# Fitting a nanobody to a plasmid stabilization protein

This site on a plasmid stabilization protein from Alphaproteobacteria mixes two kinds of chemistry. Its helices and short strand place oily side chains among charged ones, especially arginines, so a binder must cover the former without stranding the latter away from water.

Target sequence: MTGYRLSPEAEKDVHFIRLYLTKNGGARVARYVLRELRQAIRLLAERPEIGHSRADLTDAPVKFWSVFSYLIIYDPVSTPLSVVRVLHGRRDVEHDLAEALPNSKSGN

Starting nanobody: EVQLVESGGGVVQPGGSLRLSCAASGFTSSRVSMYWYRQAAGIERELIAAISYRGVAGYVDSVKGRFTISRDNSENTMYLQMNSLRAEDTGLYYCARANTDDDDDSLFGDDLSWGQGTLVTVSS

In silico complex, binder last:
């Protein structure tokens, strides 16, 4: 029992990360990044309050935590900790939040 | 004794189809992510498809729309349906699984158990 649960969308995010990094950075890079993401999510499961709110991006009750160029998006009051998304880079965040969090604040 | 056994490889013409199977046995849990890799001669193994225990799939661009990964958790078996095969799909196809026994944690798994591989030859 890991103290966290990934959404189906977050599972797909993690698959994409592994596929992309293995192809473009090799197995060693993919292993390193995935290990760091896991450790960060485990920390968030223990200390859910440490992430940041981004009311400029969403009204949803989620927090954000950065690892390298990845952004972990999670529900801090969930038990086990619900990981909503694991996104790459800033450019796609508003689009992906709108898809994953329908009542998100999108800069209409 | 833990085992991953691939089957279904063979010789096929370009444009043809094959269905690969991977049967897992001897593991304490089936609640793990599973993967298909392929290896052409002289090249490192390439991850081509992934599937979570809950059935969520991912693919590299070169196989999207042509290959479908699936799994039957009651039979502890994973499949790869390969359609519209091309000469560049020729290689040894390996089944792999994460070594953890937790379905969420396995998505980040950095150690894999491997099968022996099944050969796919697409004759041009």
């Amino acid at each position: 029992m890991t103290g966290y649960r990934l959404s189906p969308e977050a599972e797909k995010d993690v698959h994409f990360i592994r596929l992309y990094l293995t192809k473009n950075g090799g197995a060693r890079v993919a292993r390193y990044v995935l290990r760091e993401l896991r450790q960060a999510i485990r920390l968030l499961a223990e200390r859910p309050e440490i992430g940041h709110s981004r009311a400029d991006l969403t009204d949803a009750p989620v927090k954000f935590w950065s690892v390298f160029s990845y952004l972990i998006i999670y529900d801090p009051v969930s038990t086990p900790l619900s990981v909503v998304r694991v996104l790459h880079g800033r450019r796609d965040v508003e689009h992906d939040l709108a898809e994953a969090l329908p009542n998100s604040k999108s800069g209409n | 004794e833990v085992q991953l056994v691939e089957s279904g490889g063979g010789v096929v013409q370009p444009g043809g189809s094959l269905r690969l199977s991977c049967a897992a046995s001897g593991f304490t849990s089936s609640r793990v992510s599973m993967y298909w890799y392929r290896q052409a001669a002289g090249i490192e193994r390439e991850l081509i498809a992934a599937i979570s225990y809950r059935g969520v799939a991912g693919y590299v661009d070169s196989v999207k729309g042509r290959f479908t990964i699936s799994r039957d958790n009651s039979e502890n078996t994973m499949y790869l349906q390969m359609n519209s095969l091309r000469a560049e799909d020729t290689g040894l196809y390996y089944c792999a699984r994460a070594n953890t026994d937790d379905d969420d944690d396995s998505l980040f798994g950095d150690d894999l158990s491997w099968g022996q591989g099944t050969l796919v030859t697409v004759s041009s």

All structures and binding outcomes here are computed, and none has been measured. Each round changes the nanobody that is the running best. Numbering is sequential along each chain rather than following an antibody scheme, and CDR1 to CDR3 are the binder's variable loops.

## Round 1: R54D+D104Y+D110I

Between the start and this variant, the better predicted binder is the start, by far. The changes remove salt bridges from Arg54 in CDR2 to target Glu11, and from Asp104 and Asp110 in CDR3 to target Arg5 and Arg35. No reliable complex emerges, and the blame cannot be divided.

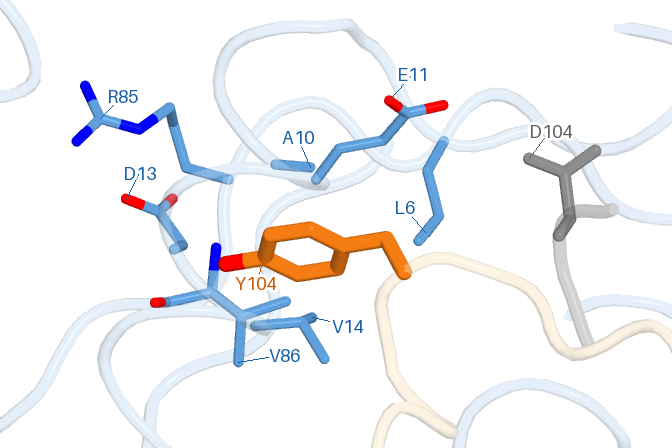
D104Y overlaid on the earlier pose near target Leu6 and Glu11, with the old side chain gray, the new one orange and target residues blue. Here and below, any dashes link polar atoms that lie close in one sampled model; a bond that most other predictions lack is treated as absent in the text.

## Round 2: S52K

For predicted binding, S52K is very harmful. Ser52 in CDR2 hydrogen-bonds to target Glu11. Lysine offers a complementary charge, yet the variant cannot be placed with confidence, suggesting too little room for a long side chain.

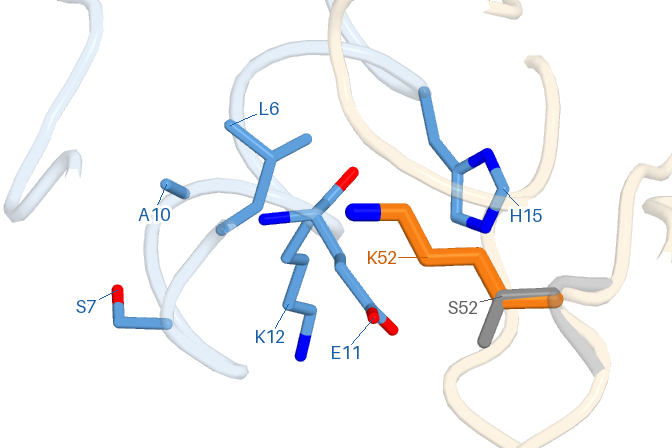
S52K overlaid on the earlier pose, near target Glu11 and His15.

## Round 3: Y35G+G58A+L107Y

The computed verdict is probably a much worse binder. Glycine removes the CDR1 tyrosine that hydrogen-bonds to and rests against target Arg18. Meanwhile, CDR2 position 58 grows near target His15 and Leu19, as does CDR3 position 107 against target Leu6 and Glu11. Without a dependable pose, any of these could be responsible.

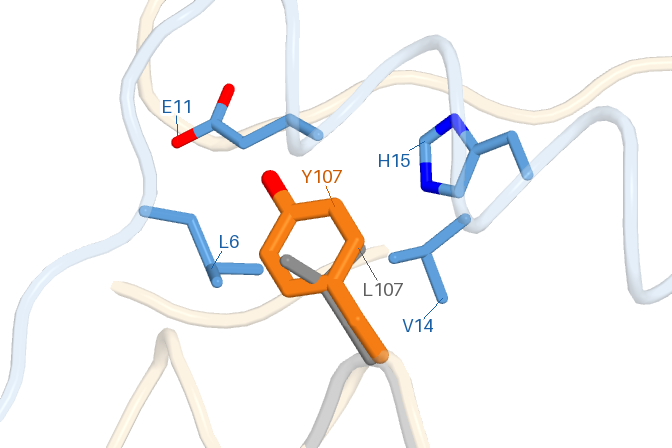
L107Y with target Leu6, Glu11, Val14 and His15.

## Round 4: L107Y+D110R

The modelled result is a large loss relative to the running best. Binder Asp110 pairs with target Arg35 and lies against Arg31, so an arginine here plausibly meets repulsion. Tyr107 may also contribute, but the variant's placement is too uncertain to tell.

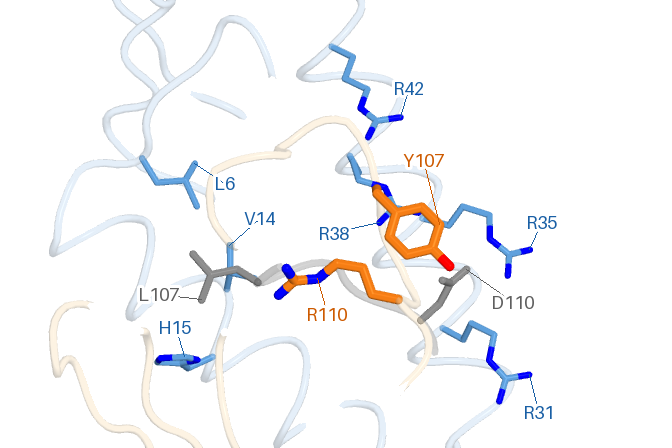
L107Y+D110R overlaid on the earlier pose, with target His15, Arg31 and Arg35.

## Round 5: S33V+L107F

With S33V+L107F installed, the nanobody is expected to be a superior binder. In CDR1, Ser33 has no lasting contact, whereas valine rests on target His15. Phe107 also reaches that histidine, while keeping leucine's contacts with target Leu6, Glu11 and Arg18. Better cover for the histidine ring may explain the gain, though neither change is tested alone. Both carry forward.

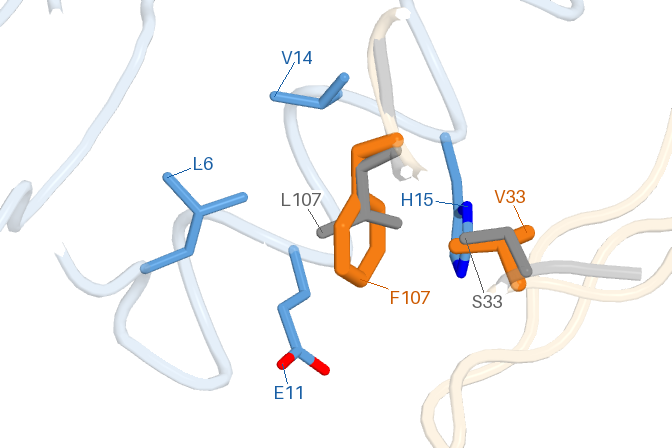
S33V+L107F with target Leu6, Glu11, Val14 and His15.

## Round 6: V56I+F107L+D110I

This combination is a large loss for predicted binding. Target His15 loses its packing with binder positions 33 and 107, and Ile56 in CDR2 lacks valine's contact with target Pro8. Ile110 lies against target Arg31 and Arg35 but cannot form a salt bridge, though binder Asp111 takes over the one to Arg31. Undoing the histidine packing is one plausible cost.

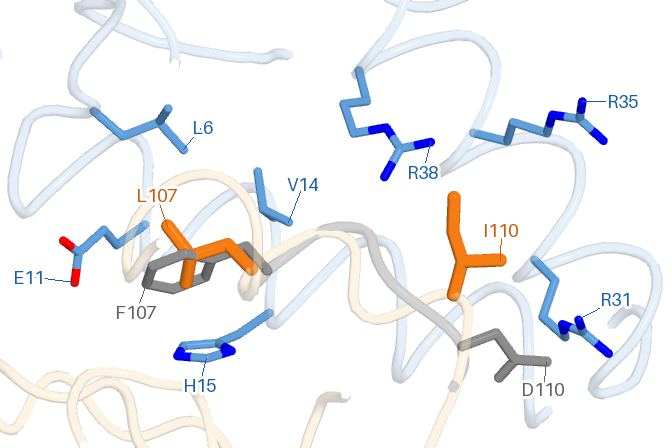
F107L and D110I with target His15, Arg31 and Arg35.

## Round 7: V56P

Of the running best and the V56P variant, neither is predicted to bind better. Proline keeps valine's packing against target Pro8, Glu11 and Lys12 and the backbone hydrogen bond to His15, so either compact side chain seems adequate. Val56 stays.

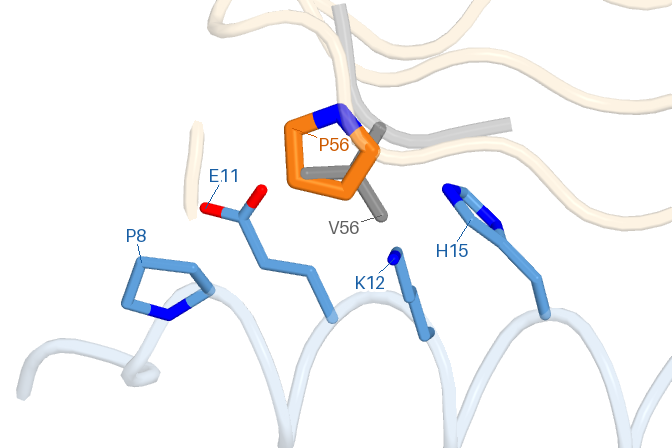
V56P with target Pro8, Glu11, Lys12 and His15.

## Round 8: R54W+F107V+F108W

For modelled binding, this trio is severely harmful, leaving no trustworthy pose. It removes Arg54's salt bridge to target Glu11 and shrinks the side chain against target His15. It also enlarges CDR3's Phe108, which fills a pocket of target Tyr4, Leu6, Val14, Leu34, Leu37, Arg38 and Ile41.

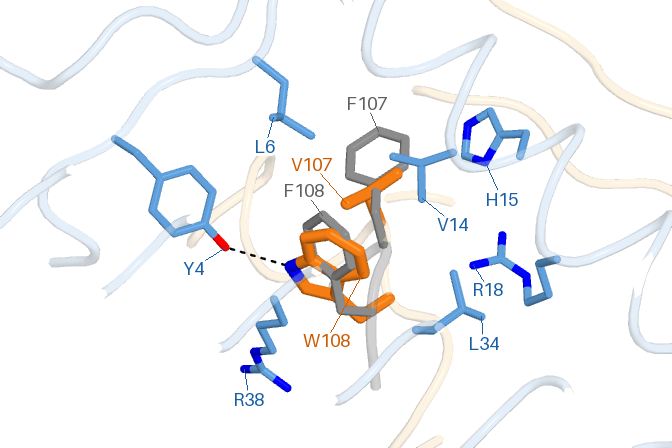
F107V and F108W with target Tyr4, Val14, His15 and Leu34.

## Round 9: F108W

On its own, F108W probably makes a much worse binder, according to the prediction. Tryptophan still occupies the largely hydrophobic pocket and even hydrogen-bonds to target Tyr4. However, binder Asp104 loses its packing on target Arg5 and its bond to the Leu6 backbone. The larger ring may fit only by displacing the neighbouring loop.

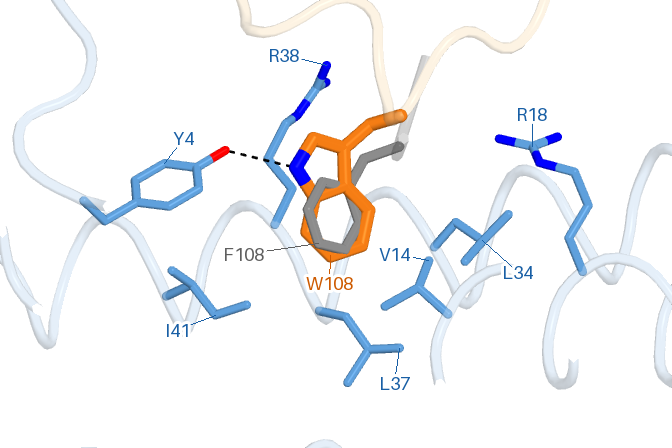
F108W among target Tyr4, Val14, Leu34, Leu37 and Ile41.

## Round 10: V33H+D104I+D105W

Computed binding falls far below the running best. Histidine replaces the valine against target His15, and CDR3 gives up two acids, including Asp105, which bonds to target Tyr4 and pairs with Arg42. Losing that pairing may matter, but there is no credible complex to confirm it.

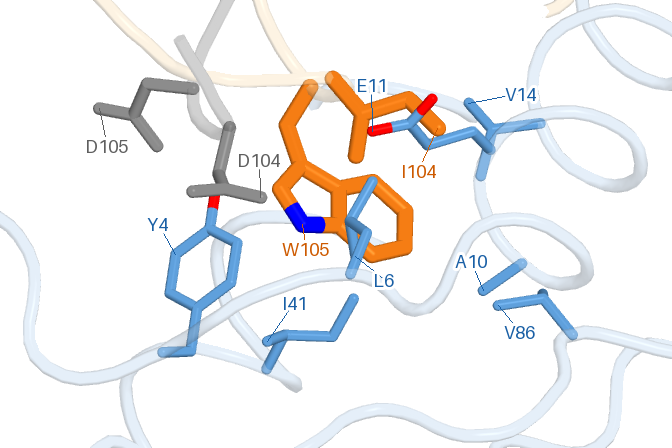
D104I and D105W overlaid on the earlier pose, near target Tyr4, Leu6 and Ile41.

## Round 11: S52D

With S52D in place, the nanobody is predicted to be far inferior, and its position is unresolved. Aspartate puts a negative charge where serine bonds to target Glu11, so repulsion may compound a tight fit.

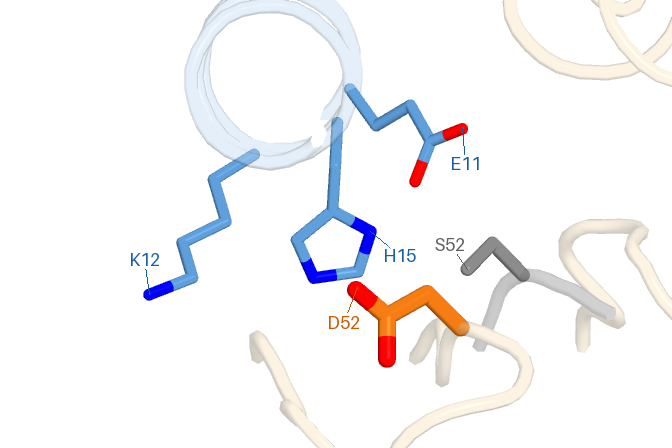
S52D with target Glu11, Lys12 and His15.

## Round 12: I51V+S52N+Y59F

These CDR2 changes are a heavy loss for expected binding. Ile51 and Tyr59 only graze target His15 and Leu19, respectively, so suspicion falls on replacing Ser52, the partner of target Glu11. That remains an inference, with three changes and no reliable structure.

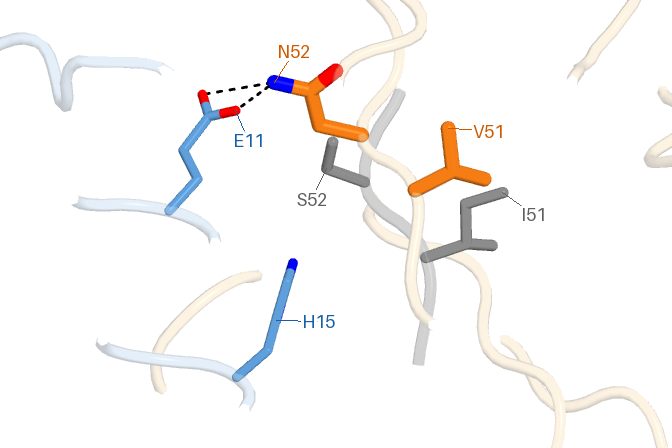
I51V and S52N with target Glu11 and His15.

## Round 13: L112F

Between the running best and L112F, the better predicted binder is the variant. Leu112 in CDR3 makes no consistent target contact, and phenylalanine merely brushes target Arg18, while binder Asp110 loses its salt bridge to target Arg31. The contacts do not explain the gain. Phe112 carries forward.

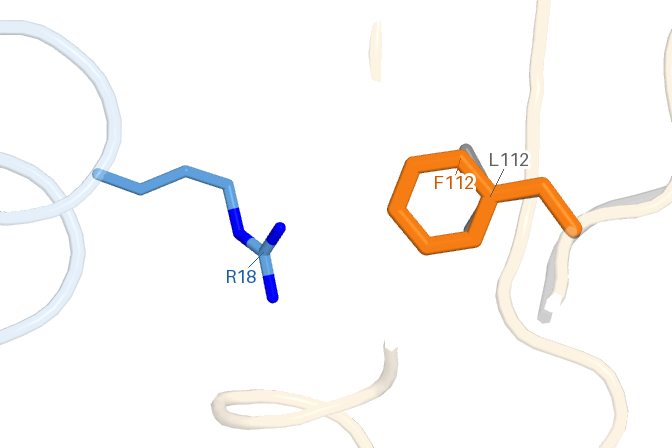
L112F with target Arg18.

## Round 14: S52H

For computed binding, S52H is highly damaging, and no convincing complex forms. Histidine could in principle hydrogen-bond to target Glu11 as serine does, so its bulk is the likelier problem.

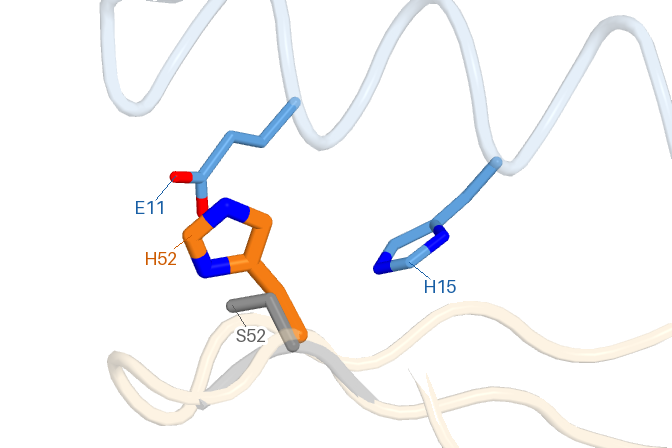
S52H overlaid on the earlier pose, beside target Glu11 and His15.

## Round 15: D103E+D104W+G109T

The prediction for this CDR3 trio is probably a better binder. Asp104 pairs with target Arg5 but sits near the like charge of Glu11. Tryptophan gives up that salt bridge, spreads across target Tyr4, Arg5, Leu6 and Glu11, and makes a backbone hydrogen bond to Tyr4.

Thr109 keeps glycine's backbone bond to target Arg18, while position 103, previously without a stable contact, now brings its charge near target Glu11. The tryptophan's broader packing is an appealing explanation, but no variant isolates it. All three carry forward.

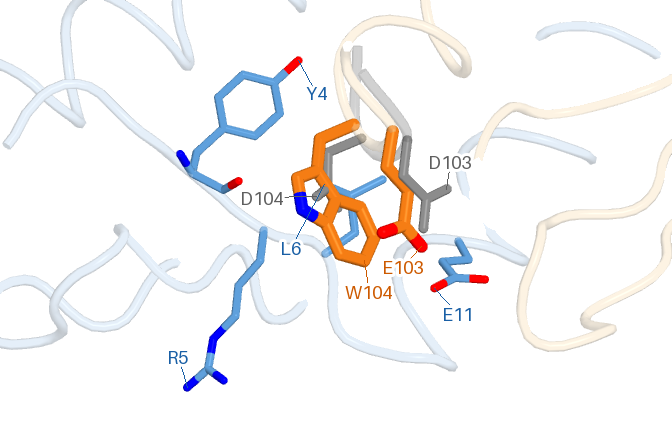
D103E and D104W with target Tyr4, Arg5, Leu6 and Glu11.

## Round 16: Y59P+F108V+D110S

The predicted result is a steep drop from the running best. Valine probably underfills the target pocket that holds binder Phe108, proline may distort CDR2, and serine removes the salt bridge to target Arg31. The pose is too uncertain to separate these effects.

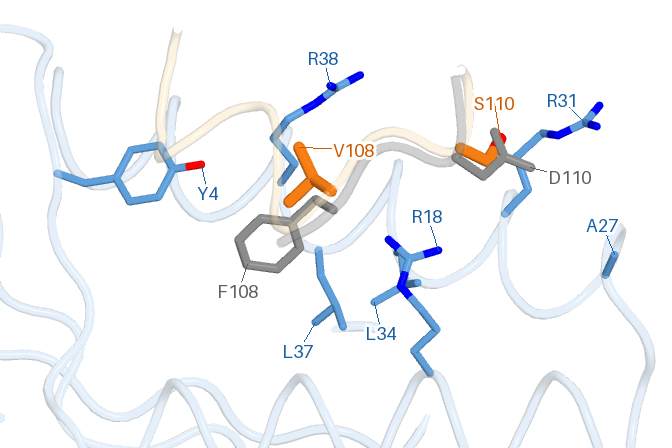
F108V and D110S overlaid on the earlier pose, with target Tyr4, Arg31 and Leu34.

## Round 17: S52P

With S52P installed, the nanobody is expected to bind much less well. Proline has no hydroxyl to offer target Glu11 and only skims it and His15. Binder Ala50 also loses target His15, and binder Arg54 loses target Leu6 and Pro8, suggesting a wider shift in CDR2.

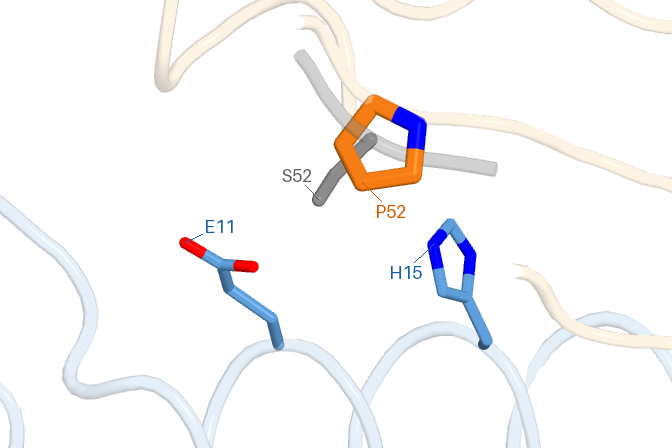
S52P with target Glu11 and His15.

## Round 18: Y59H+D110S

This pair is modelled as binding-neutral and is not kept. His59, like tyrosine, hardly meets target Leu19. Ser110 still rests on target Arg31 but trades the salt bridge for a hydrogen bond to Arg18, and binder Thr109 gains one to target Arg38. These bonds may compensate, which also points away from D110S as the cause in round 16.

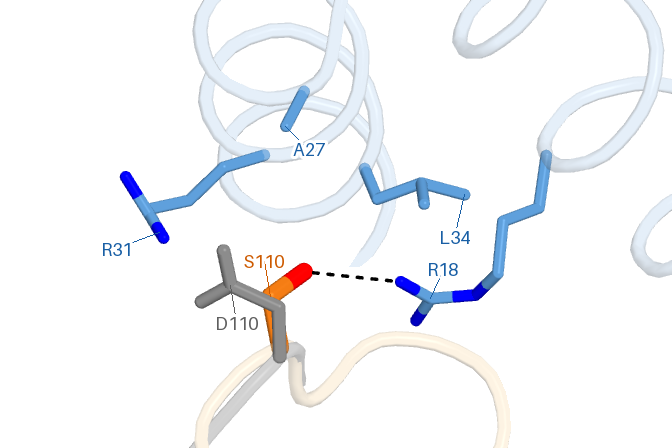
D110S with target Arg18, Ala27, Arg31 and Leu34.

## Round 19: R54A+F112V

Neither this variant nor the running best comes out ahead in predicted binding. Alanine gives up Arg54's salt bridge to target Glu11 and its contacts with Leu6 and Pro8, and Val112 has no regular partner. Binder Val60 and Asp102 regain contacts with target Leu19 and Thr2, but that does not clearly explain the tie. Neither change is kept.

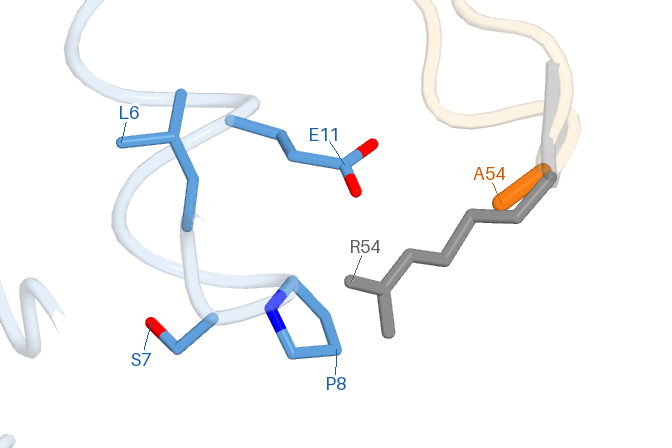
R54A with target Leu6, Ser7, Pro8 and Glu11.

## The final design: S33V+D103E+D104W+L107F+G109T+L112F

The overall best comes from round 15 and includes the changes from rounds 5 and 13. It is predicted to bind far better than the start, with a confidently modelled interface.

Final sequence: EVQLVESGGGVVQPGGSLRLSCAASGFTSSRVVMYWYRQAAGIERELIAAISYRGVAGYVDSVKGRFTISRDNSENTMYLQMNSLRAEDTGLYYCARANTDDEWDSFFTDDFSWGQGTLVTVSS

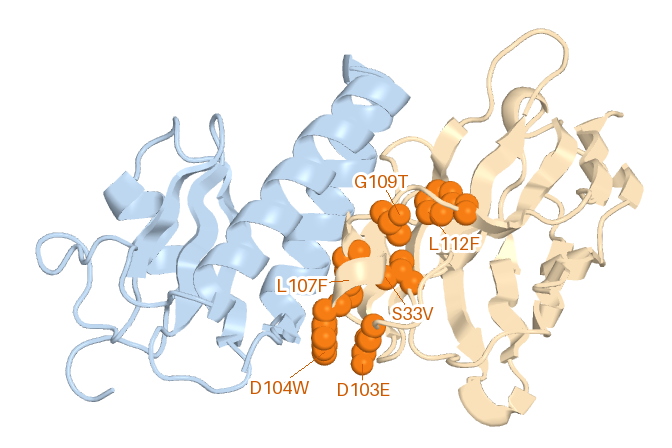
The whole final complex, with the target pale blue, the binder pale orange and side chains that differ from the start as orange spheres.

## What this target wants

The predictions favor a closely sized fit at two binder positions: phenylalanine at 108 for the hydrophobic pocket, and small, polar serine at 52 for target Glu11. They also favor packing from binder Val33 and Phe107 on target His15 and from binder Trp104 along the target's strand, although each arrives with other changes. Binder Phe112 helps in isolation, for unclear reasons.

The favored design retains polar partners for the target's arginines, with binder Tyr35 meeting Arg18 and binder Asp105 meeting Arg42, though neither is tested alone. The salt bridges from binder positions 54 and 110 look more negotiable, since alanine and serine, respectively, appear in neutral variants. Position 56 accepts valine or proline.

The predictions argue against replacing Ser52 or resizing Phe108 and, more tentatively, against uncovering target His15 or pointing a positive charge at target Arg31 and Arg35.